# Swaps in a minibinder against a DUF4905 domain-containing protein

The target was a DUF4905 domain-containing protein.

Target sequence: MTELKLLVAEHFEGQIWRMEVDHISHTLFAEIRQTEDRKVSFASISLVSGKTYFKNYTVDETWLTGIETAYNEVLLLHYYQAASSPAHKGLAAVNAVTGQLLWHNFNYSFDQLTVNGPIVFDSRMQPPQYKLADITTGAQLRSYNPVIDVTPDNHIIVPQSTPLPTDLPKLPVEPYHNNVHYVEYNNYRIVSLHALWAGQLRQYLYIFNNNQLIFEDILNTNIQKLQPEAFVLYRNQLIYLKDKVEITVLNL

Starting binder sequence: SKKEKLKEKFLKVFEENPNRAGRFLVSYFSLKNEVAIFVDDDDDDDEEFVEELAEEIREEMRKRFLN

Here is the predicted structure of the unmutated complex.
Amino acid sequence: MTELKLLVAEHFEGQIWRMEVDHISHTLFAEIRQTEDRKVSFASISLVSGKTYFKNYTVDETWLTGIETAYNEVLLLHYYQAASSPAHKGLAAVNAVTGQLLWHNFNYSFDQLTVNGPIVFDSRMQPPQYKLADITTGAQLRSYNPVIDVTPDNHIIVPQSTPLPTDLPKLPVEPYHNNVHYVEYNNYRIVSLHALWAGQLRQYLYIFNNNQLIFEDILNTNIQKLQPEAFVLYRNQLIYLKDKVEITVLNL
Amino acid sequence: SKKEKLKEKFLKVFEENPNRAGRFLVSYFSLKNEVAIFVDDDDDDDEEFVEELAEEIREEMRKRFLN
Repeated sequence: MTELKLLVAEHFEGQIWRMEVDHISHTLFAEIRQTEDRKVSFASISLVSGKTYFKNYTVDETWLTGIETAYNEVLLLHYYQAASSPAHKGLAAVNAVTGQLLWHNFNYSFDQLTVNGPIVFDSRMQPPQYKLADITTGAQLRSYNPVIDVTPDNHIIVPQSTPLPTDLPKLPVEPYHNNVHYVEYNNYRIVSLHALWAGQLRQYLYIFNNNQLIFEDILNTNIQKLQPEAFVLYRNQLIYLKDKVEITVLNL
Repeated sequence: SKKEKLKEKFLKVFEENPNRAGRFLVSYFSLKNEVAIFVDDDDDDDEEFVEELAEEIREEMRKRFLN
């Protein structure tokens, strides 16, 4: 008997270039780009209910903005300093559920996320003065304190590339390469690998429960090279992309 | 060159923002995608340029932040 549950299967008209998880509210955000049109949009998906809160969300800047971080039901977007510079300058905070703009400050830059919220600084000041900000209001609360403002545990496991486990049950395909992406979670063994199908390279996902194959999927169908990414595990949730255009979330 | 100018801008930003540099060394997201944001779509060889530049930046980051 399998306990897998498909929580999310969300398709986008564009490629998912970035995902971020708010580990406080359990919300998944995605940054989707249509490169030919030079358009960026954002999506917000509940990892509790599987509901898409919003999709195709845009700000006035159509390309030179992206996801900076996520915390406490807020999506924090950044702007780029210039069309030719990867430097970030400017922040906009958006409610994760409604898409409501909460605040913006075009002189703020983001430094890092901490257990207490984001550290920001005014990019006009030298030397920079690092401040803890209230992500919901944009208010500066106090100076950054590295003793207590530490990196949060976001509960994300990114699988390592490792040799195929020798005690894994027989796979339905012949692995193209001995190194795989592999994670164990409770009684699950989760593996992603590449194999040839009709002479074409593909990337597959397999899930075993108590050493019985219970799930398989295809992550990438039209690739020329081994892919360095496969999936992530957020708590009991397996999150992965299909051909860069679909987000899938499985509850384990 | 166009490539060298953009490479220098990325490396400067990552030198000044180590927390951001660390995200590309351990994050799920590809540095290739970040580079692609700043490449004009009008060039037919943009994909190869983006891949080469991203690998050059990633190698320099490994030298500076992991070794």

All structures and binding outcomes here are predictions, with no experimental measurements behind them.

## D41E

Predicted binding by the D41E mutant surpassed that of the starting design, and it became the baseline. Asp41, in a binder loop, had only grazed target Thr35, Glu36 and Arg38. The longer Glu41 kept the negative charge but made no lasting contact with the target, so the contacts did not explain the gain.

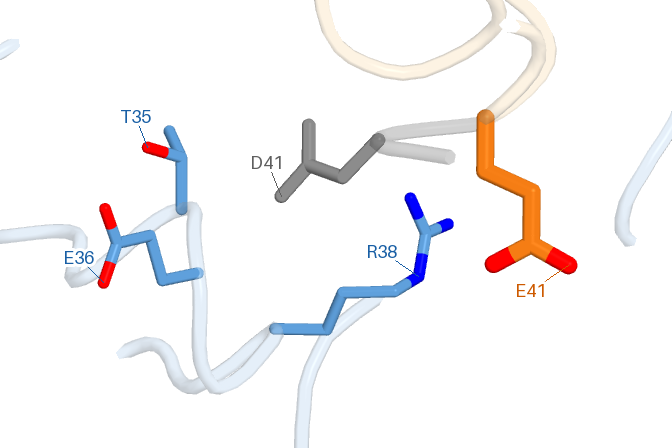
D41E near target Thr35, Glu36 and Arg38, with the old side chain in gray, the new one in orange and target residues in blue. Throughout, dashed lines are the polar contacts of just the one model drawn; a bond that most other predictions lack is treated as absent in the text.

## F29N

According to the model, F29N likely diminished binding greatly, and the swap was dropped. Phe29, in the binder's third helix, had rested against target Arg18, whereas the mutant could not be placed reliably on the target. A small polar amide probably could not replace the broad nonpolar surface of the ring.

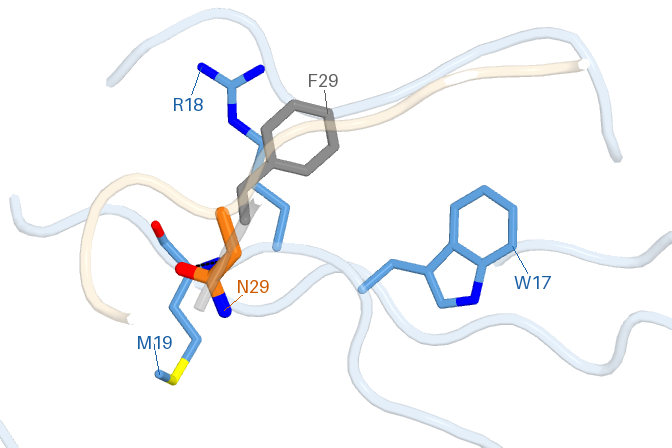
F29N with target Trp17, Arg18 and Met19.

## K9L/N19R/R20L

Predicted affinity decreased after K9L/N19R/R20L, and the baseline stood. In the binder's first helix, Leu9 still met target Pro86 but lost the lysine's hydrogen bond to the Ser84 backbone. In the second helix, Arg19 formed a salt bridge with target Asp111 in place of a hydrogen bond and no longer touched Gln112. Binder Leu20 stayed against target His88 without the arginine's hydrogen bonds to that residue and the Pro86 backbone. The bonds that leucine side chains cannot make may have outweighed the new salt bridge.

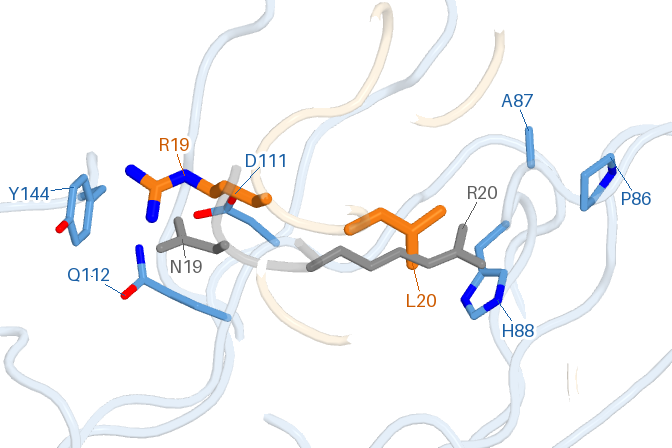
N19R and R20L with target Pro86, His88, Asp111 and Gln112.

## G22A/Y28D/R62K

The modelled grip of the G22A/Y28D/R62K mutant tightened, and these swaps joined D41E in the baseline. In the binder's third helix, Tyr28 had lain against target Glu229 and bonded to the backbone of Ala230 and Phe231. Binder Asp28 instead made a backbone hydrogen bond to Glu229, despite their like charges. New hydrogen bonds also linked binder Lys9, Val26 and Ser27 to target Ser84, Gln160 and Glu229, respectively. Binder positions 22 and 62 had no persistent target contact before or after. The stretch around position 28 may have settled more favorably, but no single swap could be credited.

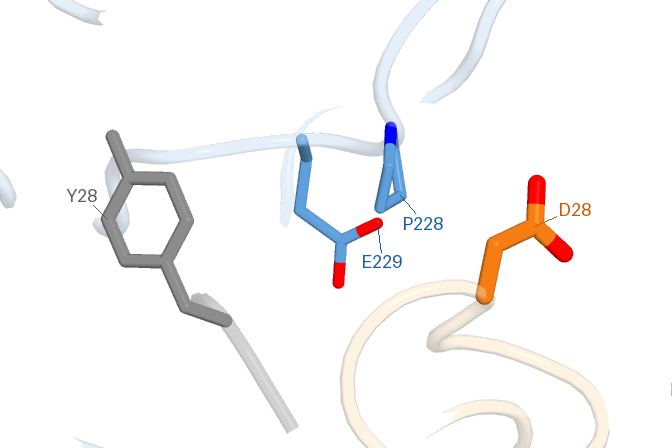
Y28D with target Pro228 and Glu229, the old binder superimposed on the new pose.

## N33S/F38I/E41N

Computed binding by N33S/F38I/E41N trailed that of the new baseline, which was retained. In the binder's third helix, Asn33 had pressed against target Trp17 and bonded to its backbone, while the shorter Ser33 hardly reached it. Binder Ile38 kept the phenylalanine's contacts with target Tyr80 and Ser84 through Pro86 but lost Ala83. Loop position 41 stayed peripheral. The reduced reach of the smaller helix residues was a plausible cause.

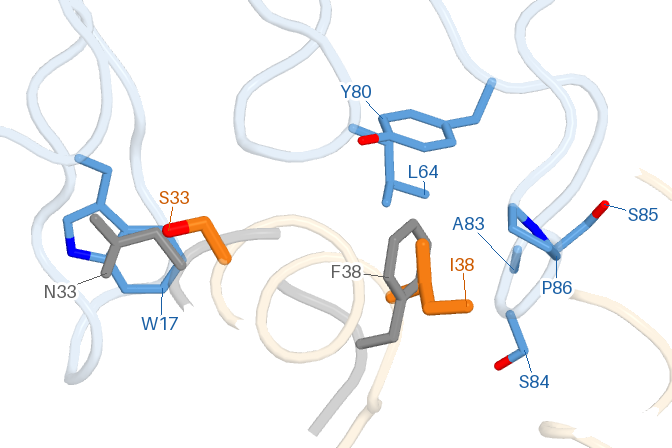
F38I and N33S with target Trp17, Tyr80, Ala83 and Pro86.

## N19E/S27D/E34F

The model indicated that N19E/S27D/E34F likely weakened binding severely, and the mutant was discarded. Binder Glu19 lost the contact with target Gln112, and Asp27, in a binder loop, lost the serine's hydrogen bond to target Glu229. In the third helix, Phe34 touched target Tyr80 and Pro86 but could not hydrogen-bond to Tyr80 as the glutamate had. The binder shifted on the target, possibly because the added acids were repelled by target Asp111 and Glu229.

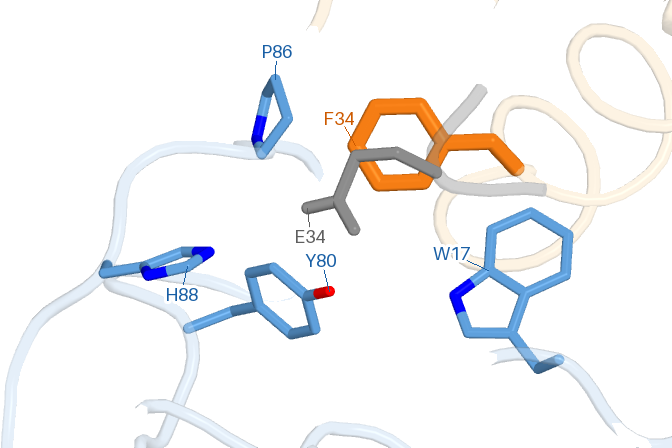
E34F with target Trp17, Tyr80, Pro86 and His88.

## E51K

Relative to the baseline, predicted affinity fell sharply after E51K, which was not kept. Glu51, in the binder's fourth helix, had formed a salt bridge with target Lys225. The swap placed a positive charge beside that lysine, probably turning attraction into repulsion. The backbone hydrogen bonds from binder Val26 and Asp28 also disappeared.

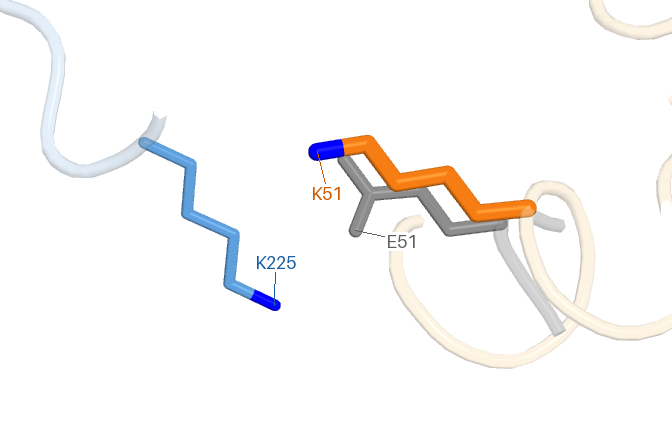
E51K with target Lys225.

## S27R

The S27R mutant's computed grip on the target loosened, so the serine stayed. Binder Ser27 had hydrogen-bonded to target Glu229. Although arginine could in principle pair with that acid, it only brushed target Val158, and the flanking binder residues Val26 and Asp28 lost their backbone bonds. This loop appeared to suit a short hydroxyl side chain better than a charged one.

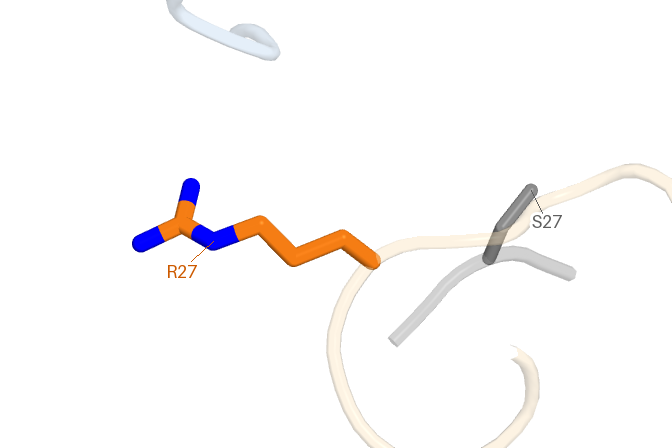
S27R, with the old binder superimposed on the new pose and no target residue near enough to draw.

## K9G/R23Y/I37W

Predicted binding by K9G/R23Y/I37W fell far behind the baseline, and the swaps were dropped. Binder Gly9 lost the lysine's hydrogen bonds to target Ser84 and most of its contact with Pro86. In the second helix, Tyr23 lay against target Arg18, removing a pairing of like charges. In the third, Trp37 kept the isoleucine's packing with target Trp17, Arg33, Trp63 and Tyr80 and added Val40, but lost the backbone bond to Trp63. Either the bulky indole or the helix-weakening glycine could have contributed.

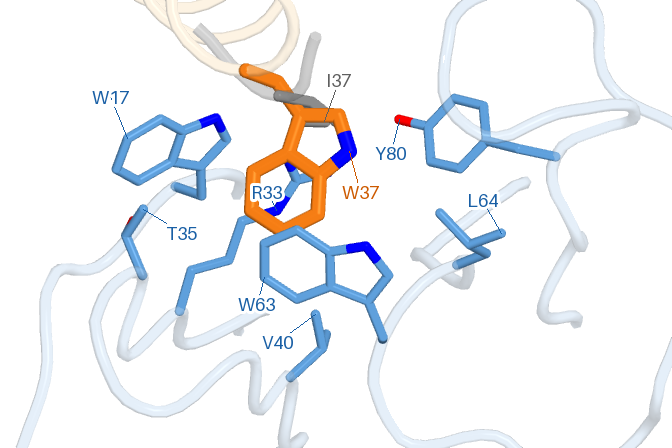
I37W with target Trp17, Arg33, Val40, Trp63 and Tyr80.

## D28Y/E41D/K62R

By the model's account, D28Y/E41D/K62R likely reduced binding greatly, and the baseline was unchanged. This mutant restored the starting sequence except for Ala22. Binder Tyr28, Asp41 and Arg62 made no stable target contact, and hydrogen bonds from binder Val26, Ser27 and Phe29 to target Gln160 or Glu229 were lost. G22A alone thus seemed insufficient to sustain the earlier gains.

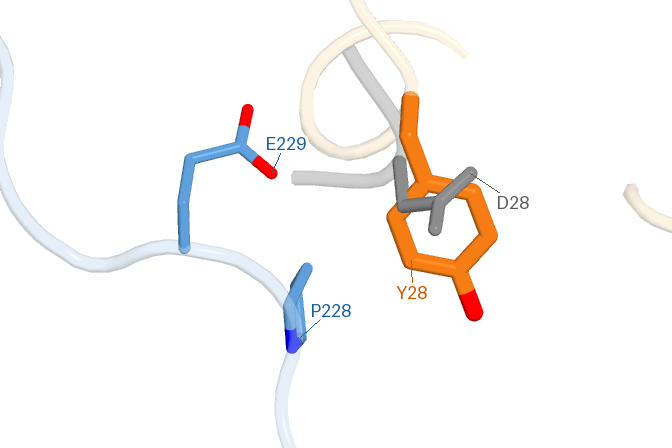
D28Y with target Pro228 and Glu229.

## F29S

Modelled affinity declined from the baseline after F29S, and the swap was set aside. In this baseline, binder Phe29 nestled among target Trp17, Pro228, Glu229 and Leu241. Serine kept the backbone hydrogen bond to Glu229 and also bonded to it through the side chain, but gave up the packing. The added polar contact apparently did not compensate for leaving a largely hydrophobic patch uncovered.

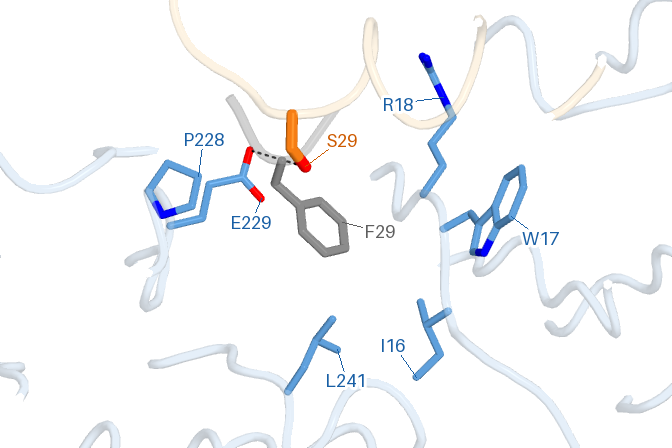
F29S with target Trp17, Pro228, Glu229 and Leu241.

## F29E

The predicted grip of the F29E mutant slackened, and the binder kept Phe29. The glutamate touched target Pro228 and formed a salt bridge with Lys244, but lost the ring's contacts with Trp17, Glu229 and Leu241, along with the backbone bond to Glu229. As with serine, a new polar interaction seemed worth less than the aromatic packing it replaced.

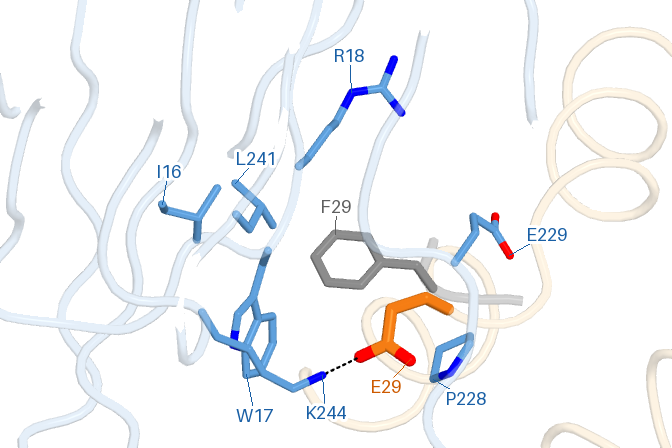
F29E with target Trp17, Pro228, Glu229, Leu241 and Lys244.

## F29G/I37A/E41D

Computed binding by F29G/I37A/E41D lagged far behind the baseline, and the mutant went no further. Binder Gly29 scarcely reached target Pro228. Binder Ala37 held its backbone bond to target Trp63 but no longer packed against Trp17, Arg33, Trp63 or Tyr80, while position 41 made no lasting contact. Stripping both hydrophobic side chains probably caused the loss, although their shares could not be separated.

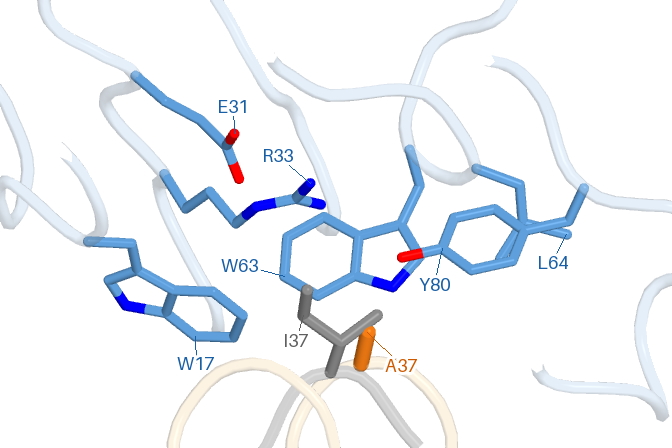
I37A with target Trp17, Arg33, Trp63 and Tyr80.

## N19D

The model suggested that N19D likely diminished binding by a wide margin, so it was not adopted. Binder Asn19 had leaned on target Gln112, whereas the aspartate had no consistent partner. Binder Lys9 also lost its contact with target Pro86. Because asparagine and aspartate are nearly identical in shape, repulsion from nearby target Asp111 was a likely explanation, consistent with the mutant that carried N19E.

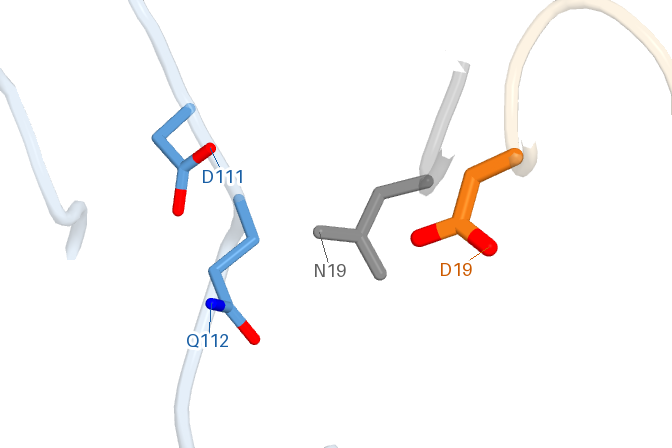
N19D with target Asp111 and Gln112.

## K9R/F29D/E48W

Expected affinity dropped steeply after K9R/F29D/E48W, leaving the baseline in place. Binder Arg9 still bonded to the backbone of target Ser84 but left Pro86, and binder Asp29 kept only the contact with target Pro228. In the fourth helix, Trp48 lay against target Lys225, where the glutamate had made a salt bridge. Losing the ring at position 29 and the charge at position 48 may both have mattered.

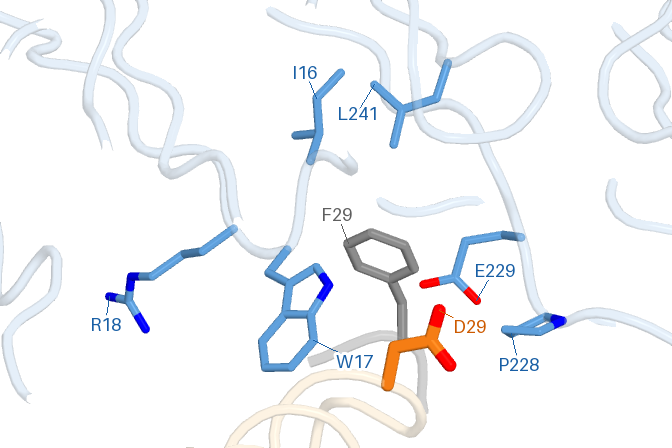
F29D with target Trp17, Pro228, Glu229 and Leu241.

## A36F

The modelled grip of the A36F mutant loosened greatly, and the alanine was retained. Ala36, in the binder's third helix, had sat against target Trp17. Phenylalanine kept that contact and reached target Thr35, yet binder Lys9 lost contacts with target Ser84 and Pro86, and binder Asp28 lost its bond to Glu229. The larger ring may have wedged the binder out of its fit elsewhere.

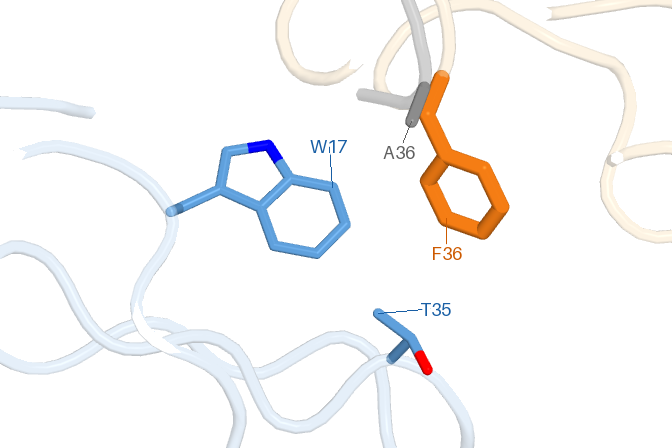
A36F with target Trp17 and Thr35.

## V26F

Predicted binding by V26F fell short of the baseline, and the swap was dropped. Val26, at the end of the binder's second helix, had made a backbone hydrogen bond to target Gln160, while phenylalanine made no enduring contact. Binder Asp28 and Phe29 also lost their backbone bonds to target Glu229, suggesting that the extra bulk displaced this stretch of chain.

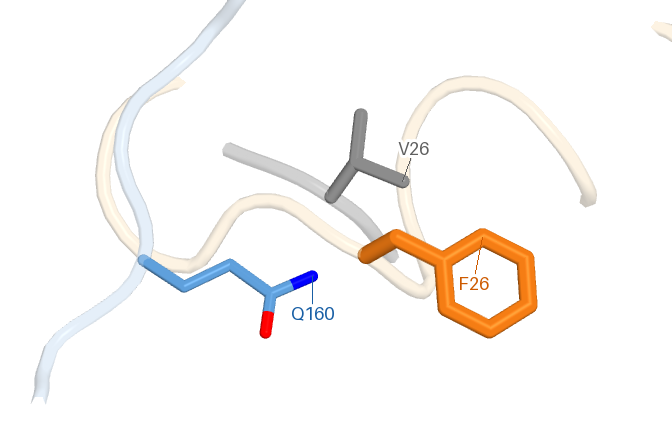
V26F with target Gln160.

## I37Q

Judging from the model, I37Q likely had little effect on binding, and the baseline kept Ile37. The glutamine still packed against target Arg33, Trp63 and Tyr80 and added a hydrogen bond to Tyr80, while losing the Trp17 contact and the backbone bond to Trp63. Its medium size and new bond may have offset those losses.

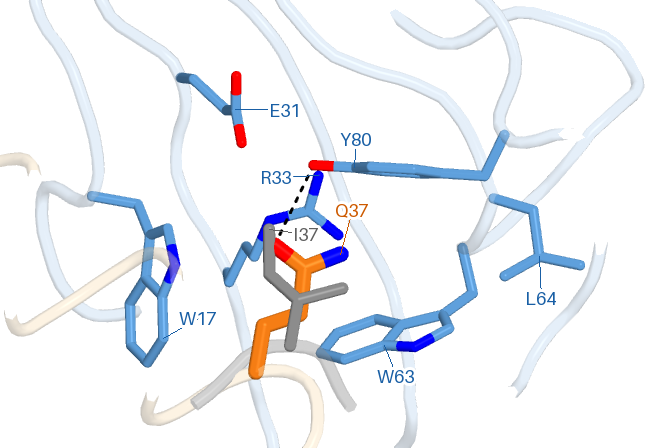
I37Q with target Trp17, Arg33, Trp63 and Tyr80.

## G22A/Y28D/D41E/R62K and the target's preferences

The best design overall carried G22A/Y28D/D41E/R62K. It was predicted to bind far better than the starting design, and its interface was modelled with confidence.

Final binder sequence: SKKEKLKEKFLKVFEENPNRAARFLVSDFSLKNEVAIFVDEDDDDDEEFVEELAEEIREEMKKRFLN

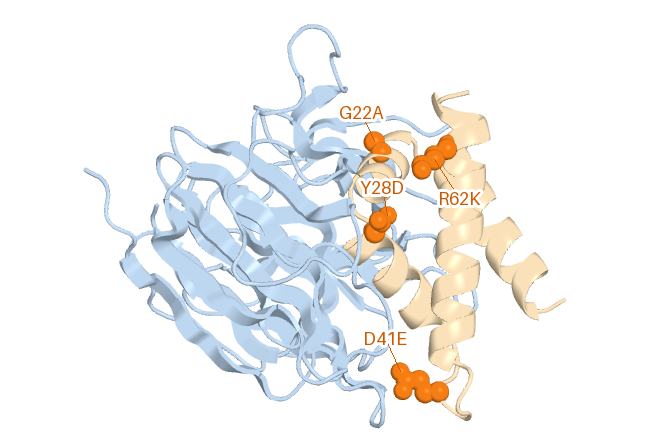
The final complex, with the target in pale blue, the binder in pale orange and side chains that differ from the start as orange spheres.

The predictions favored a binder whose third helix covered the target's hydrophobic surface. Binder Phe29, against target Trp17, Pro228 and Leu241, outperformed every smaller or polar replacement tried. Position 36 favored alanine over phenylalanine. Position 37 accepted a medium-sized isoleucine or glutamine, while alanine and tryptophan appeared only in losing combinations. Binder Asn33, Glu34 and Phe38 completed this face along target Trp17, Tyr80 and the Ala83 to Pro86 loop, though none was changed alone.

Around that core, the predictions favored an acid at binder position 51 facing target Lys225, a neutral asparagine at 19 near target Asp111 and Gln112, and compact residues at 26 to 28 that hydrogen-bonded to target Gln160 and Glu229. Support for the Glu48 salt bridge and the hydrogen bonds from Lys9 and Arg20 of the binder came only from combined swaps. The features to avoid, on these predictions, were a positive charge at 51, a negative charge at 19, added bulk at 26, 27 or 36, and any trade of the aromatic packing at 29 for a polar contact.